# Shaping a minibinder for an Actinomadura DUF5318 protein

How can a small helical protein cover a surface where tyrosine rings and oily side chains lie among charged groups? It has to shield the nonpolar parts from water without stranding polar ones. This is the problem posed by a site on a DUF5318 family protein from Actinomadura, approached here with a 69-residue minibinder.

Target sequence, possibly a single domain: MWSRRLIVEYGLARRAALAELQSGHLTMADACDAHPYLLRAAKYHGEPTDERCPVCRRERLTHVTYVYGDELGRYAGRVKTTDELAEMAHEYGEFRVYVVEVCQSCAWNHLTVSYVLGHGEHPAASGDEPR

Starting binder: SMIKFLMELIEKAKGRVATKFPNLLIEYTQFMQELEEAGGGENAEEVFEEFMKKLMPKLRKVLKELAAQ

Folding the sequences together gives this model.
């Protein structure tokens, strides 16, 4: 049983970055700079989405999910699937999840959402109530 | 810790700064894994020093852009 806490949505920041790209204040080299490890994670562990890349528009975006937290120790920064998060939420009291969108073609990358999981109680979570 | 600091920066990231944080997180995480694999071996201090030389300029750039926002 788990609920998402402290949810941060990065949609406004993403839109601002795309606007800077279109205006020339952000270069393609700066926007489409996914780290080789992120691209590898997207290829082998990525979860497909229905949204096309906002830059190249040729391919659909892939999500890669990272976990961080003091309780995770050596597992901090590992890539996890949605199913693995449910298992971790039972094992750890608190950790943060970062979901990154990636275009495997042009290397666009951006945060989409972050939130906290863990078996700590969250009685009125932001609309997500795991049952 | 550096991970907690980076996580707080990500939560406050805006626009252009937000596009850099996935790469920073990955680089720091990869470094911590390499340091762990080195254990207490003779290379651990050298690995840490090389990483700090590479990371600090990138982090300073991100912090300057965040402060300008």
């Amino acid at each position: 049983m788990w609920s998402r806490r402290l949810i941060v949505e990065y949609g406004l920041a993403r839109r601002a970055a795309l606007a800077e790209l279109q205006s020339g204040h952000l270069t393609m080299a700066d926007a489409c700079d996914a780290h080789p490890y992120l691209l590898r994670a997207a290829k082998y562990h990525g979860e497909p989405t229905d949204e096309r890349c906002p830059v190249c528009r040729r391919e659909r975006l892939t999500h890669v999910t990272y976990v961080y937290g003091d309780e995770l120790g050596r597992y901090a920064g590992r890539v996890k699937t949605t199913d693995e998060l449910a298992e971790m939420a039972h094992e750890y009291g608190e950790f943060r999840v970062y979901v990154v969108e990636v275009c495997q073609s042009c290397a666009w990358n951006h945060l989409t959402v972050s939130y906290v999981l863990g078996h700590g109680e969250h009685p009125a979570a932001s609309g997500d109530e795991p049952r | 810790s550096m991970i907690k600091f980076l996580m707080e920066l990500i939560e406050k990231a805006k626009g252009r700064v937000a596009t850099k944080f996935p790469n920073l997180l990955i680089e720091y995480t990869q470094f911590m894994q390499e340091l762990e694999e080195a254990g207490g071996g003779e290379n651990a201090e050298e690995v840490f020093e090389e990483f700090m030389k590479k990371l600090m300029p990138k982090l300073r750039k991100v912090l300057k852009e965040l402060a300008a926002q």

All structures and effects here come from computer prediction, and no binding has been measured. Each candidate is made from, and compared with, the best design so far, called the reference. Changed residues always belong to the binder, and the partners they touch belong to the target.

## Candidate 1: Arg16→Ile/Leu25→Gly/Gln33→Glu

In the binder's second helix, Arg16 pairs with the target's Glu20 and rests on Leu26, Leu25 lies against Tyr68, and Gln33 grazes Arg78. Are these changes worth making?

Result: Probably not; binding is predicted to fall, and no reliable placement emerges. Losing a salt bridge and a nonpolar contact may be responsible, and glycine also tends to destabilize helices.

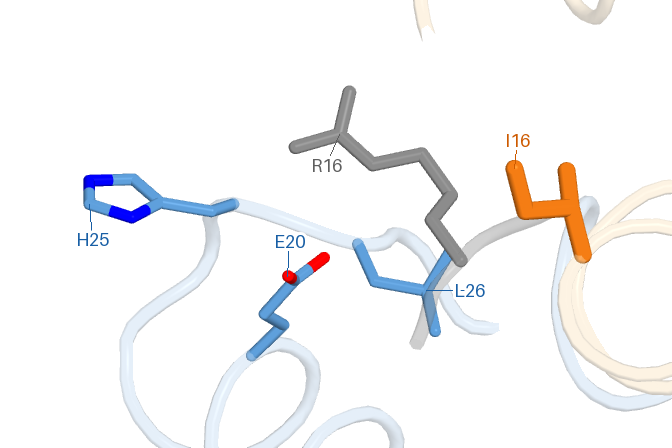
Arg16→Ile overlaid on the earlier pose near target Glu20, His25 and Leu26, with the old side chain gray, the new one orange and target residues blue. Dashes in these pictures mark polar contacts in a single prediction; the text goes by what most predictions agree on, which may be fewer bonds.

## Candidate 2: Glu8→Ser/Glu34→Asp

Neither Glu8, in the first helix, nor Glu34, in the second, touches the target consistently. Is this candidate likely to gain or lose affinity?

Result: It is predicted to gain affinity and becomes the reference. Ser8 makes no lasting contact, Asp34 only brushes the target's Tyr37, and binder Glu36 loses its salt bridge to Arg74. These contacts do not explain the gain.

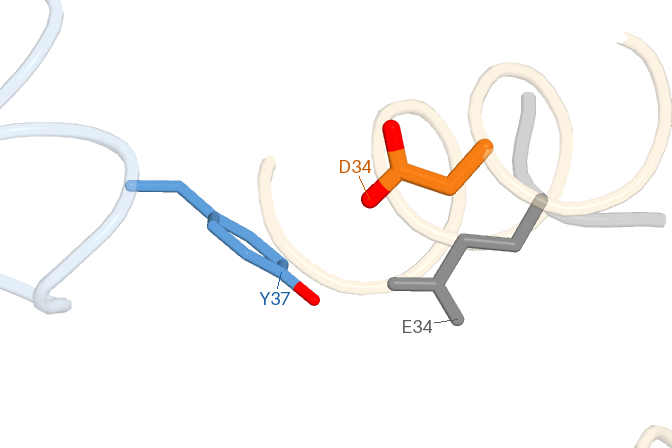
Glu34→Asp beside target Tyr37, with the old binder overlaid on the new pose.

## Candidate 3: Glu11→Asn/Leu25→Phe/Glu27→Gln

Glu11, in the first helix, forms a salt bridge with the target's Arg96. Leu25 lies against Tyr68 and Tyr98, and Glu27 against His35. Is predicted binding tighter, looser or the same?

Result: Much looser, with no dependable pose in the model. Asparagine gives up the charge pairing and phenylalanine may crowd the tyrosines, but the effects cannot be separated.

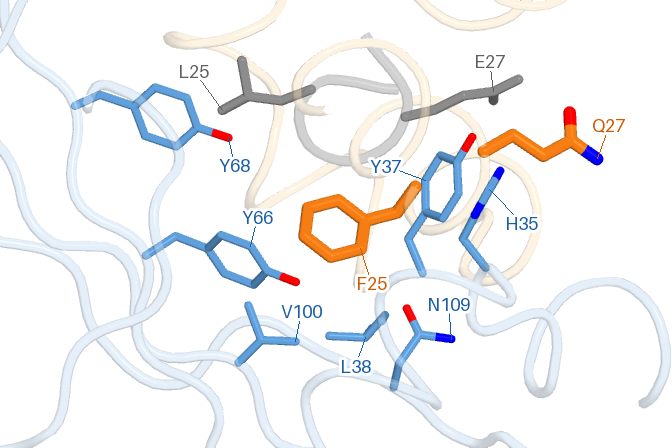
Leu25→Phe and Glu27→Gln overlaid on the earlier pose near target His35, Tyr66 and Tyr68.

## Candidate 4: Lys4→Tyr/Thr29→Met

Lys4, early in the first helix, pairs with the target's Asp70. Thr29, in the second, hydrogen-bonds to Tyr68 and sits against Gly77. Is the swap worthwhile?

Result: Probably not; weaker binding is expected, and the binder's position is uncertain. Methionine lacks threonine's hydroxyl and may be too long here, while tyrosine cannot replace the salt bridge.

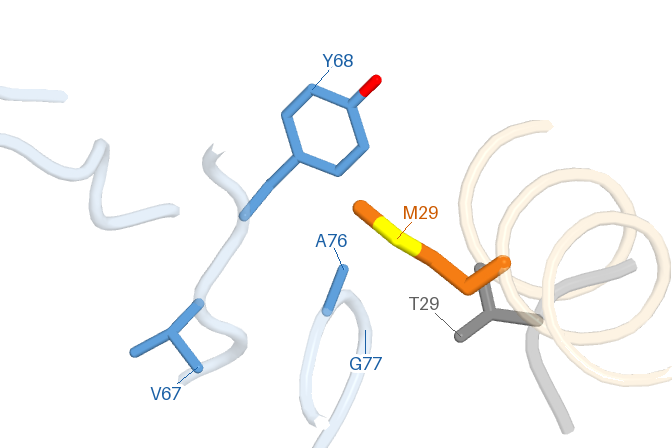
Thr29→Met near target Val67, Tyr68, Ala76 and Gly77.

## Candidate 5: Met7→Ser/Glu27→Tyr

Met7 reaches from the first helix to the target's Tyr68, Arg96 and Tyr98, while Glu27 rests on His35. Should affinity rise or fall?

Result: It is predicted to fall, and no convincing complex forms. Serine may be too short to reach methionine's partners, though the new tyrosine could also contribute.

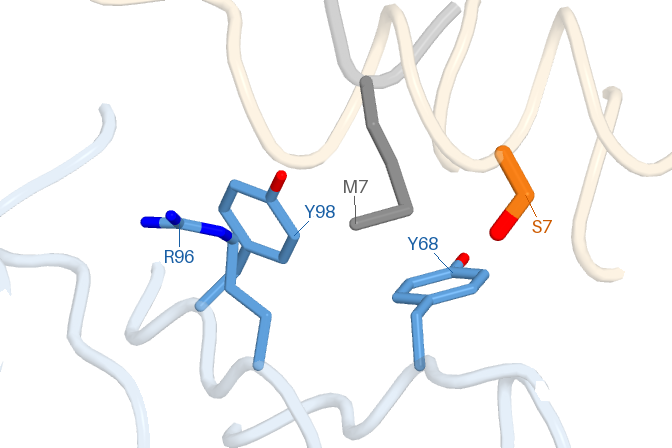
Met7→Ser overlaid on the earlier pose near target Tyr68, Arg96 and Tyr98.

## Candidate 6: Lys20→Arg/Asn23→Tyr/Ile26→Tyr

Along the second helix, Lys20 pairs with the target's Asp30 and Asp33. Asn23 hydrogen-bonds to Asp33 and touches His35, and Ile26 nestles against Leu38 and Tyr66. Tighter, looser or unchanged?

Result: Far looser, by prediction, with no trustworthy placement. Enlarging three neighboring side chains may disrupt the hydrogen bonding around Asp33, but no single change can be blamed.

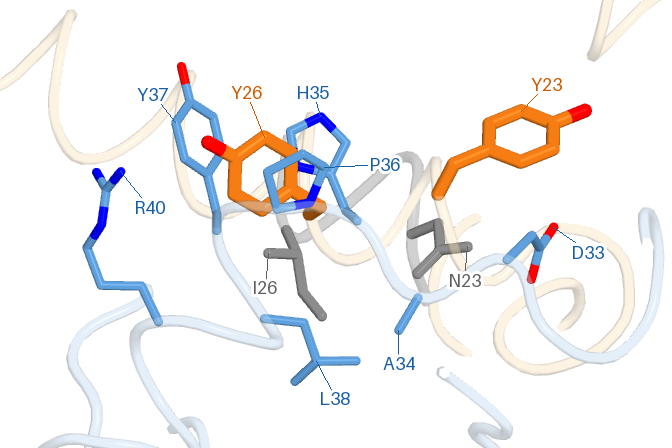
Ile26→Tyr and Asn23→Tyr overlaid on the earlier pose near target Asp33, His35, Tyr37 and Leu38.

## Candidate 7: Met7→Glu/Thr29→Ser/Gln33→Ile

Met7 touches the target's Tyr68, Arg96 and Tyr98. Thr29 hydrogen-bonds to Tyr68, and Gln33 to the backbone of Ala76. Is this combination worth trying?

Result: Probably, yes. A gain in binding is predicted, making this the reference. Glu7 lies against Tyr98 and hydrogen-bonds to it, Ser29 keeps the Tyr68 bond and adds one to the Gly77 backbone, and Ile33 rests on Arg78.

Elsewhere, binder Tyr28 and Met32 meet Tyr68 and Ala76, and binder Glu27 hydrogen-bonds to His35, although binder Lys4 loses its bridge to Asp70. The smaller serine may let the helix settle closer, but credit belongs to the whole set.

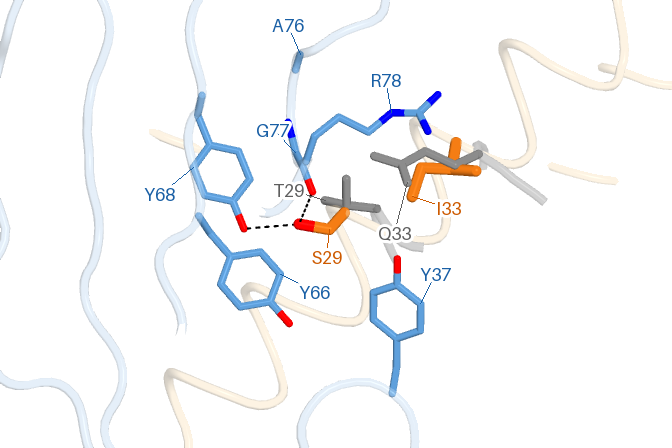
Thr29→Ser and Gln33→Ile near target Tyr66, Tyr68, Gly77 and Arg78.

## Candidate 8: Glu7→Ser/Leu25→Tyr/Ile33→Gln

Glu7 hydrogen-bonds to the target's Tyr98, and Ile33 leans on Arg78. Leu25 contacts Tyr68 and Tyr98, with its backbone hydrogen-bonded to Tyr68. Is a gain or a loss of affinity more likely?

Result: A large loss is predicted, and the pose becomes unreliable. Serine at position 7 and a ring at 25 have each accompanied a loss before, suggesting too little reach at one and too much bulk at the other. Neither is tested alone.

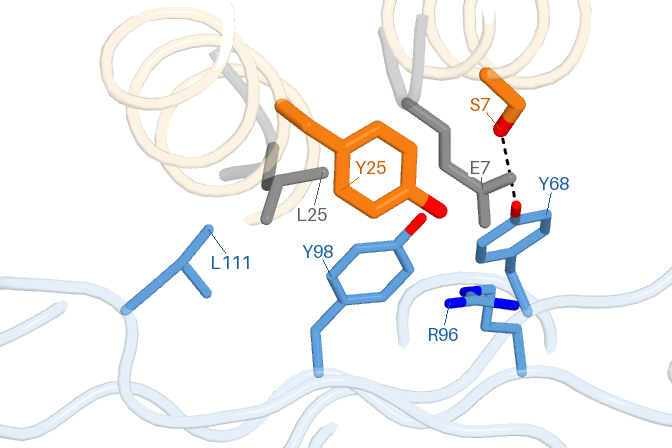
Leu25→Tyr and Glu7→Ser near target Tyr68, Arg96, Tyr98 and Leu111.

## Candidate 9: Pro22→Met

Pro22, in the second helix, touches the target's Val100, His110 and Leu111. Does methionine leave predicted binding tighter, looser or the same?

Result: Much tighter in the model, so this is the new reference. Met22 keeps Val100 and Leu111 and reaches Tyr66 and Tyr98. Its flexible, nonpolar chain probably fills this patch on the target's strands more completely, and removing proline may also favor the helix.

The binder shifts position, restoring the bridge between its Lys4 and the target's Asp70 and bringing its Glu7 against Tyr68. Binder Arg16 leaves Glu20 and His25 and meets Ala17, while binder Ile10 loses touch with Tyr10.

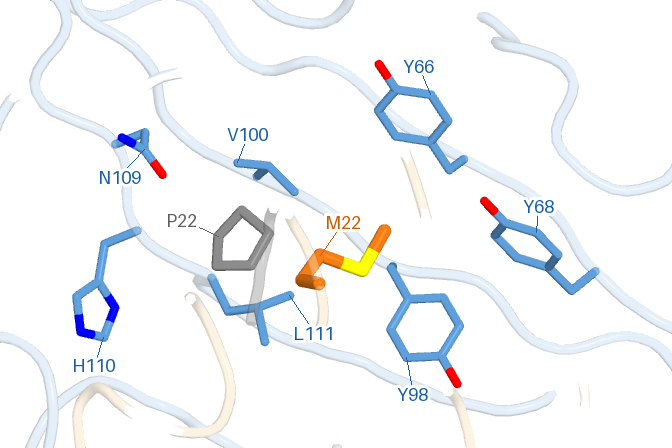
Pro22→Met among target Tyr66, Tyr98, Val100, His110 and Leu111.

## Candidate 10: Glu36→His

Glu36, late in the second helix, only skims the target's Arg74. Is histidine worth putting here?

Result: Not for binding; little change is expected, and the reference stays. His36 has no consistent partner, and the contact given up was probably too marginal to matter.

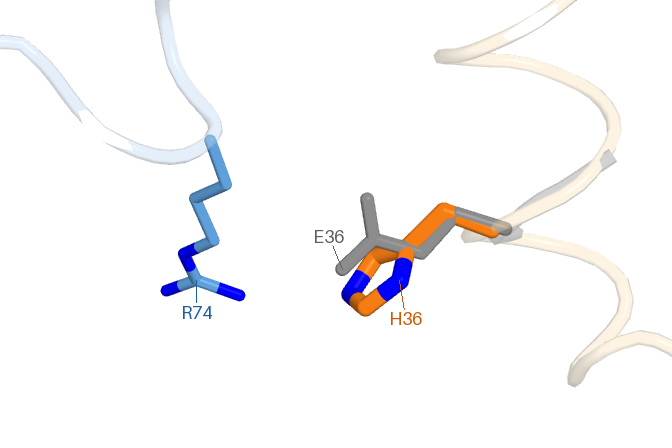
Glu36→His near target Arg74.

## Candidate 11: Ile26→Val/Ile33→His

Ile26 sits against the target's Leu38 and Tyr66, and Ile33 against Gly77 and Arg78. Does the candidate gain or lose affinity?

Result: Likely neither; predicted affinity holds, as does the reference. Val26 keeps both partners and touches Tyr37, His33 stays on Arg78, and binder Thr19 meets Asn109. Both replacements seem to preserve enough of the packing.

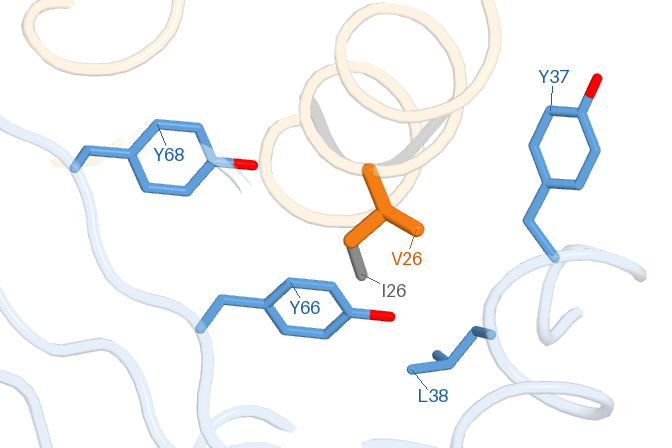
Ile26→Val near target Tyr37, Leu38, Tyr66 and Tyr68.

## Candidate 12: Lys4→Asn/Gly15→Trp/Met22→Trp

Lys4 pairs with the target's Asp70, and Gly15, in the loop between the first two helices, grazes Ala13. Met22 lies among Tyr66, Tyr98, Val100 and Leu111. What is the verdict: tighter, looser or the same?

Result: Binding is predicted to be looser. Trp15 covers Leu12, Ala13 and Ala16, Trp22 adds Leu38, and binder Glu7 pairs with Arg96. However, Asn4 hardly reaches Asp70, binder Ala18 leaves Tyr10, and binder Asn23 loses its bond to the His35 backbone. The bulky rings may gain surface at the expense of fit, though the lost charge could also matter.

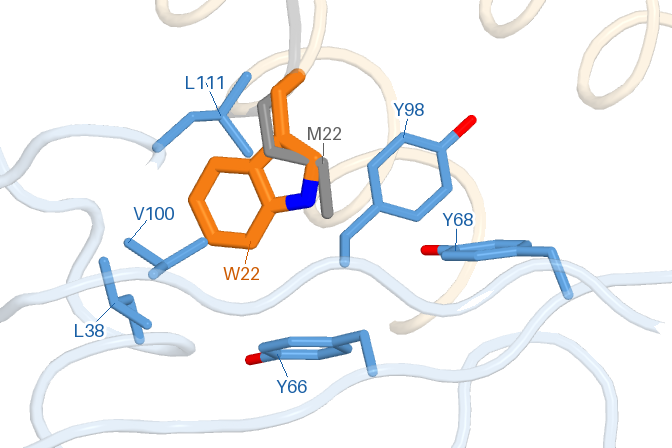
Met22→Trp among target Leu38, Tyr66, Tyr98, Val100 and Leu111.

## Candidate 13: Glu37→Asp

Glu37, toward the end of the second helix, forms a salt bridge with the target's Arg78. Is shortening it worthwhile?

Result: Not for binding, which is predicted to stay about level, so the reference is kept. Asp37 only brushes Arg74 and Arg78. The bridge may be worth little because water competes for charges at the interface's edge.

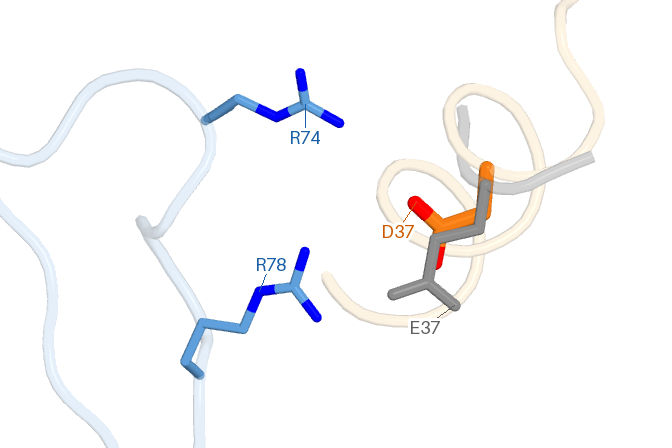
Glu37→Asp near target Arg74 and Arg78.

## Candidate 14: Glu27→Ala

Glu27, midway along the second helix, lies against the target's His35. Will trimming it raise or lower affinity?

Result: Probably neither; computed affinity is about the same, and the change is dropped. Ala27 still touches His35, and binder Thr19 meets Asn109. The acid group appears dispensable.

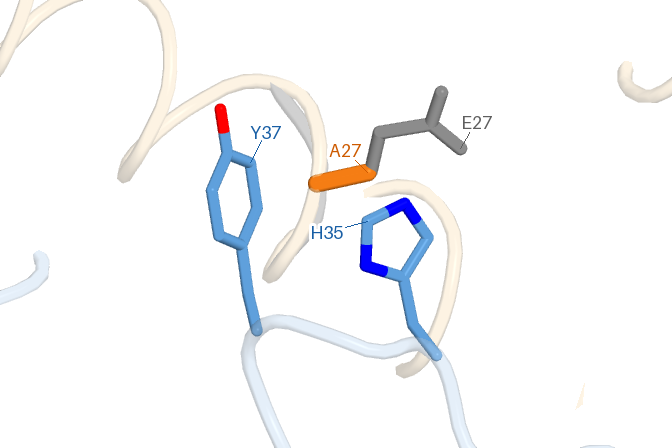
Glu27→Ala near target His35 and Tyr37.

## Candidate 15: Glu36→Asp

Glu36 still makes only glancing contact with the target's Arg74. With a shorter acid, is binding expected to be tighter, looser or the same?

Result: About the same in the model, leaving the reference in place. Asp36 forms a salt bridge with Arg74, but since histidine fares similarly without one, this position probably contributes little.

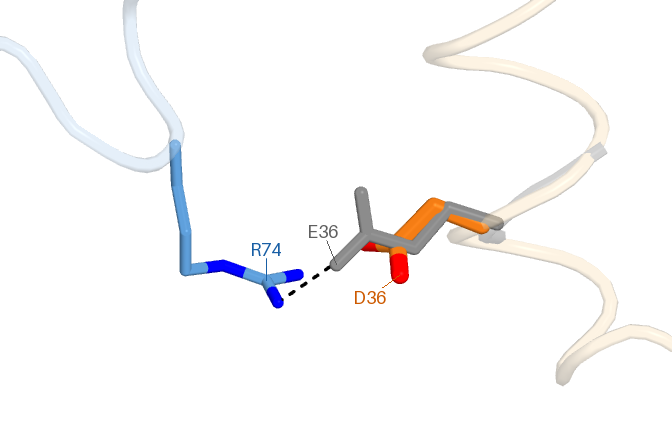
Glu36→Asp beside target Arg74.

## Candidate 16: Ile26→Tyr

Ile26 rests on the target's Leu38 and Tyr66. Is tyrosine worth trying by itself?

Result: Not for binding; no real change is predicted, and the reference stands. Tyr26 keeps both partners, touches His35 and Tyr37, and hydrogen-bonds to the His35 backbone, while binder Asn23 loses its own bond there. Binder Leu25 gains contact with Tyr98, and binder Asp34 pairs with Arg40.

The gains and the loss may cancel. Tyrosine's fit here suggests that candidate 6 suffers from its other changes, their combination or its different reference.

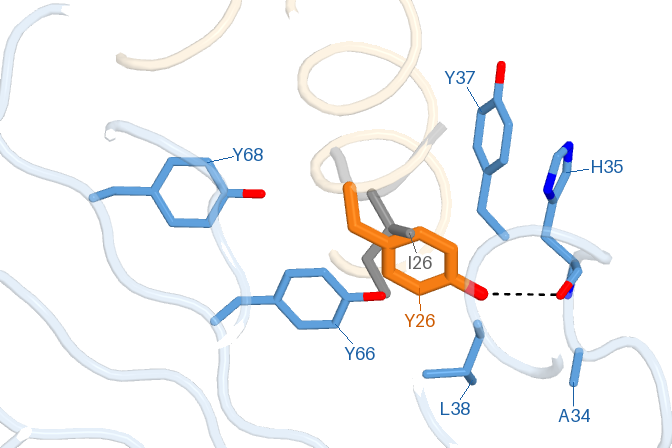
Ile26→Tyr near target His35, Tyr37, Leu38 and Tyr66.

## The overall best design

Candidate 9 is the best design, carrying Met7→Glu/Glu8→Ser/Pro22→Met/Thr29→Ser/Gln33→Ile/Glu34→Asp. It is predicted to bind far better than the starting binder, with a confidently modelled interface.

Final sequence: SMIKFLESLIEKAKGRVATKFMNLLIEYSQFMIDLEEAGGGENAEEVFEEFMKKLMPKLRKVLKELAAQ

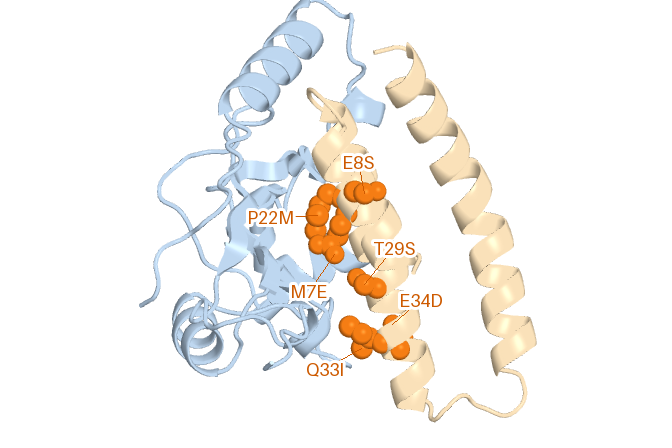
The final complex, with the target pale blue, the binder pale orange and side chains that differ from the start as orange spheres.

## What this target wants

The predictions favor a binder that covers the target's Tyr66, Tyr68, Tyr98, Val100 and Leu111. The clearest preference is for flexible, nonpolar methionine over proline at binder position 22. Evidence from combined changes also favors leucine at 25, a small hydroxyl-bearing residue at 29, and a side chain at 7 long enough to reach Tyr98, such as glutamate.

Around this core, the best model pairs binder Lys4 with target Asp70 and binder Arg16 with Asp33, while binder Asn23 hydrogen-bonds to His35 and Asn109. Binder position 26 packs against Leu38 and Tyr66 whether it is isoleucine, valine or tyrosine. Alanine suffices at 27, isoleucine or histidine serves at 33, and salt bridges from 36 and 37 make little predicted difference.

The predictions disfavor candidates with glycine or an aromatic ring at 25, serine at 7, methionine at 29 or tryptophan at 15 and 22, and those replacing Lys4, Glu11, Arg16, Lys20 or Asn23. Each of these comes with other changes, so they are cautions rather than isolated causes. Overall, the models reward a good fit on the central patch more than extra bulk or additional charge pairs at the rim.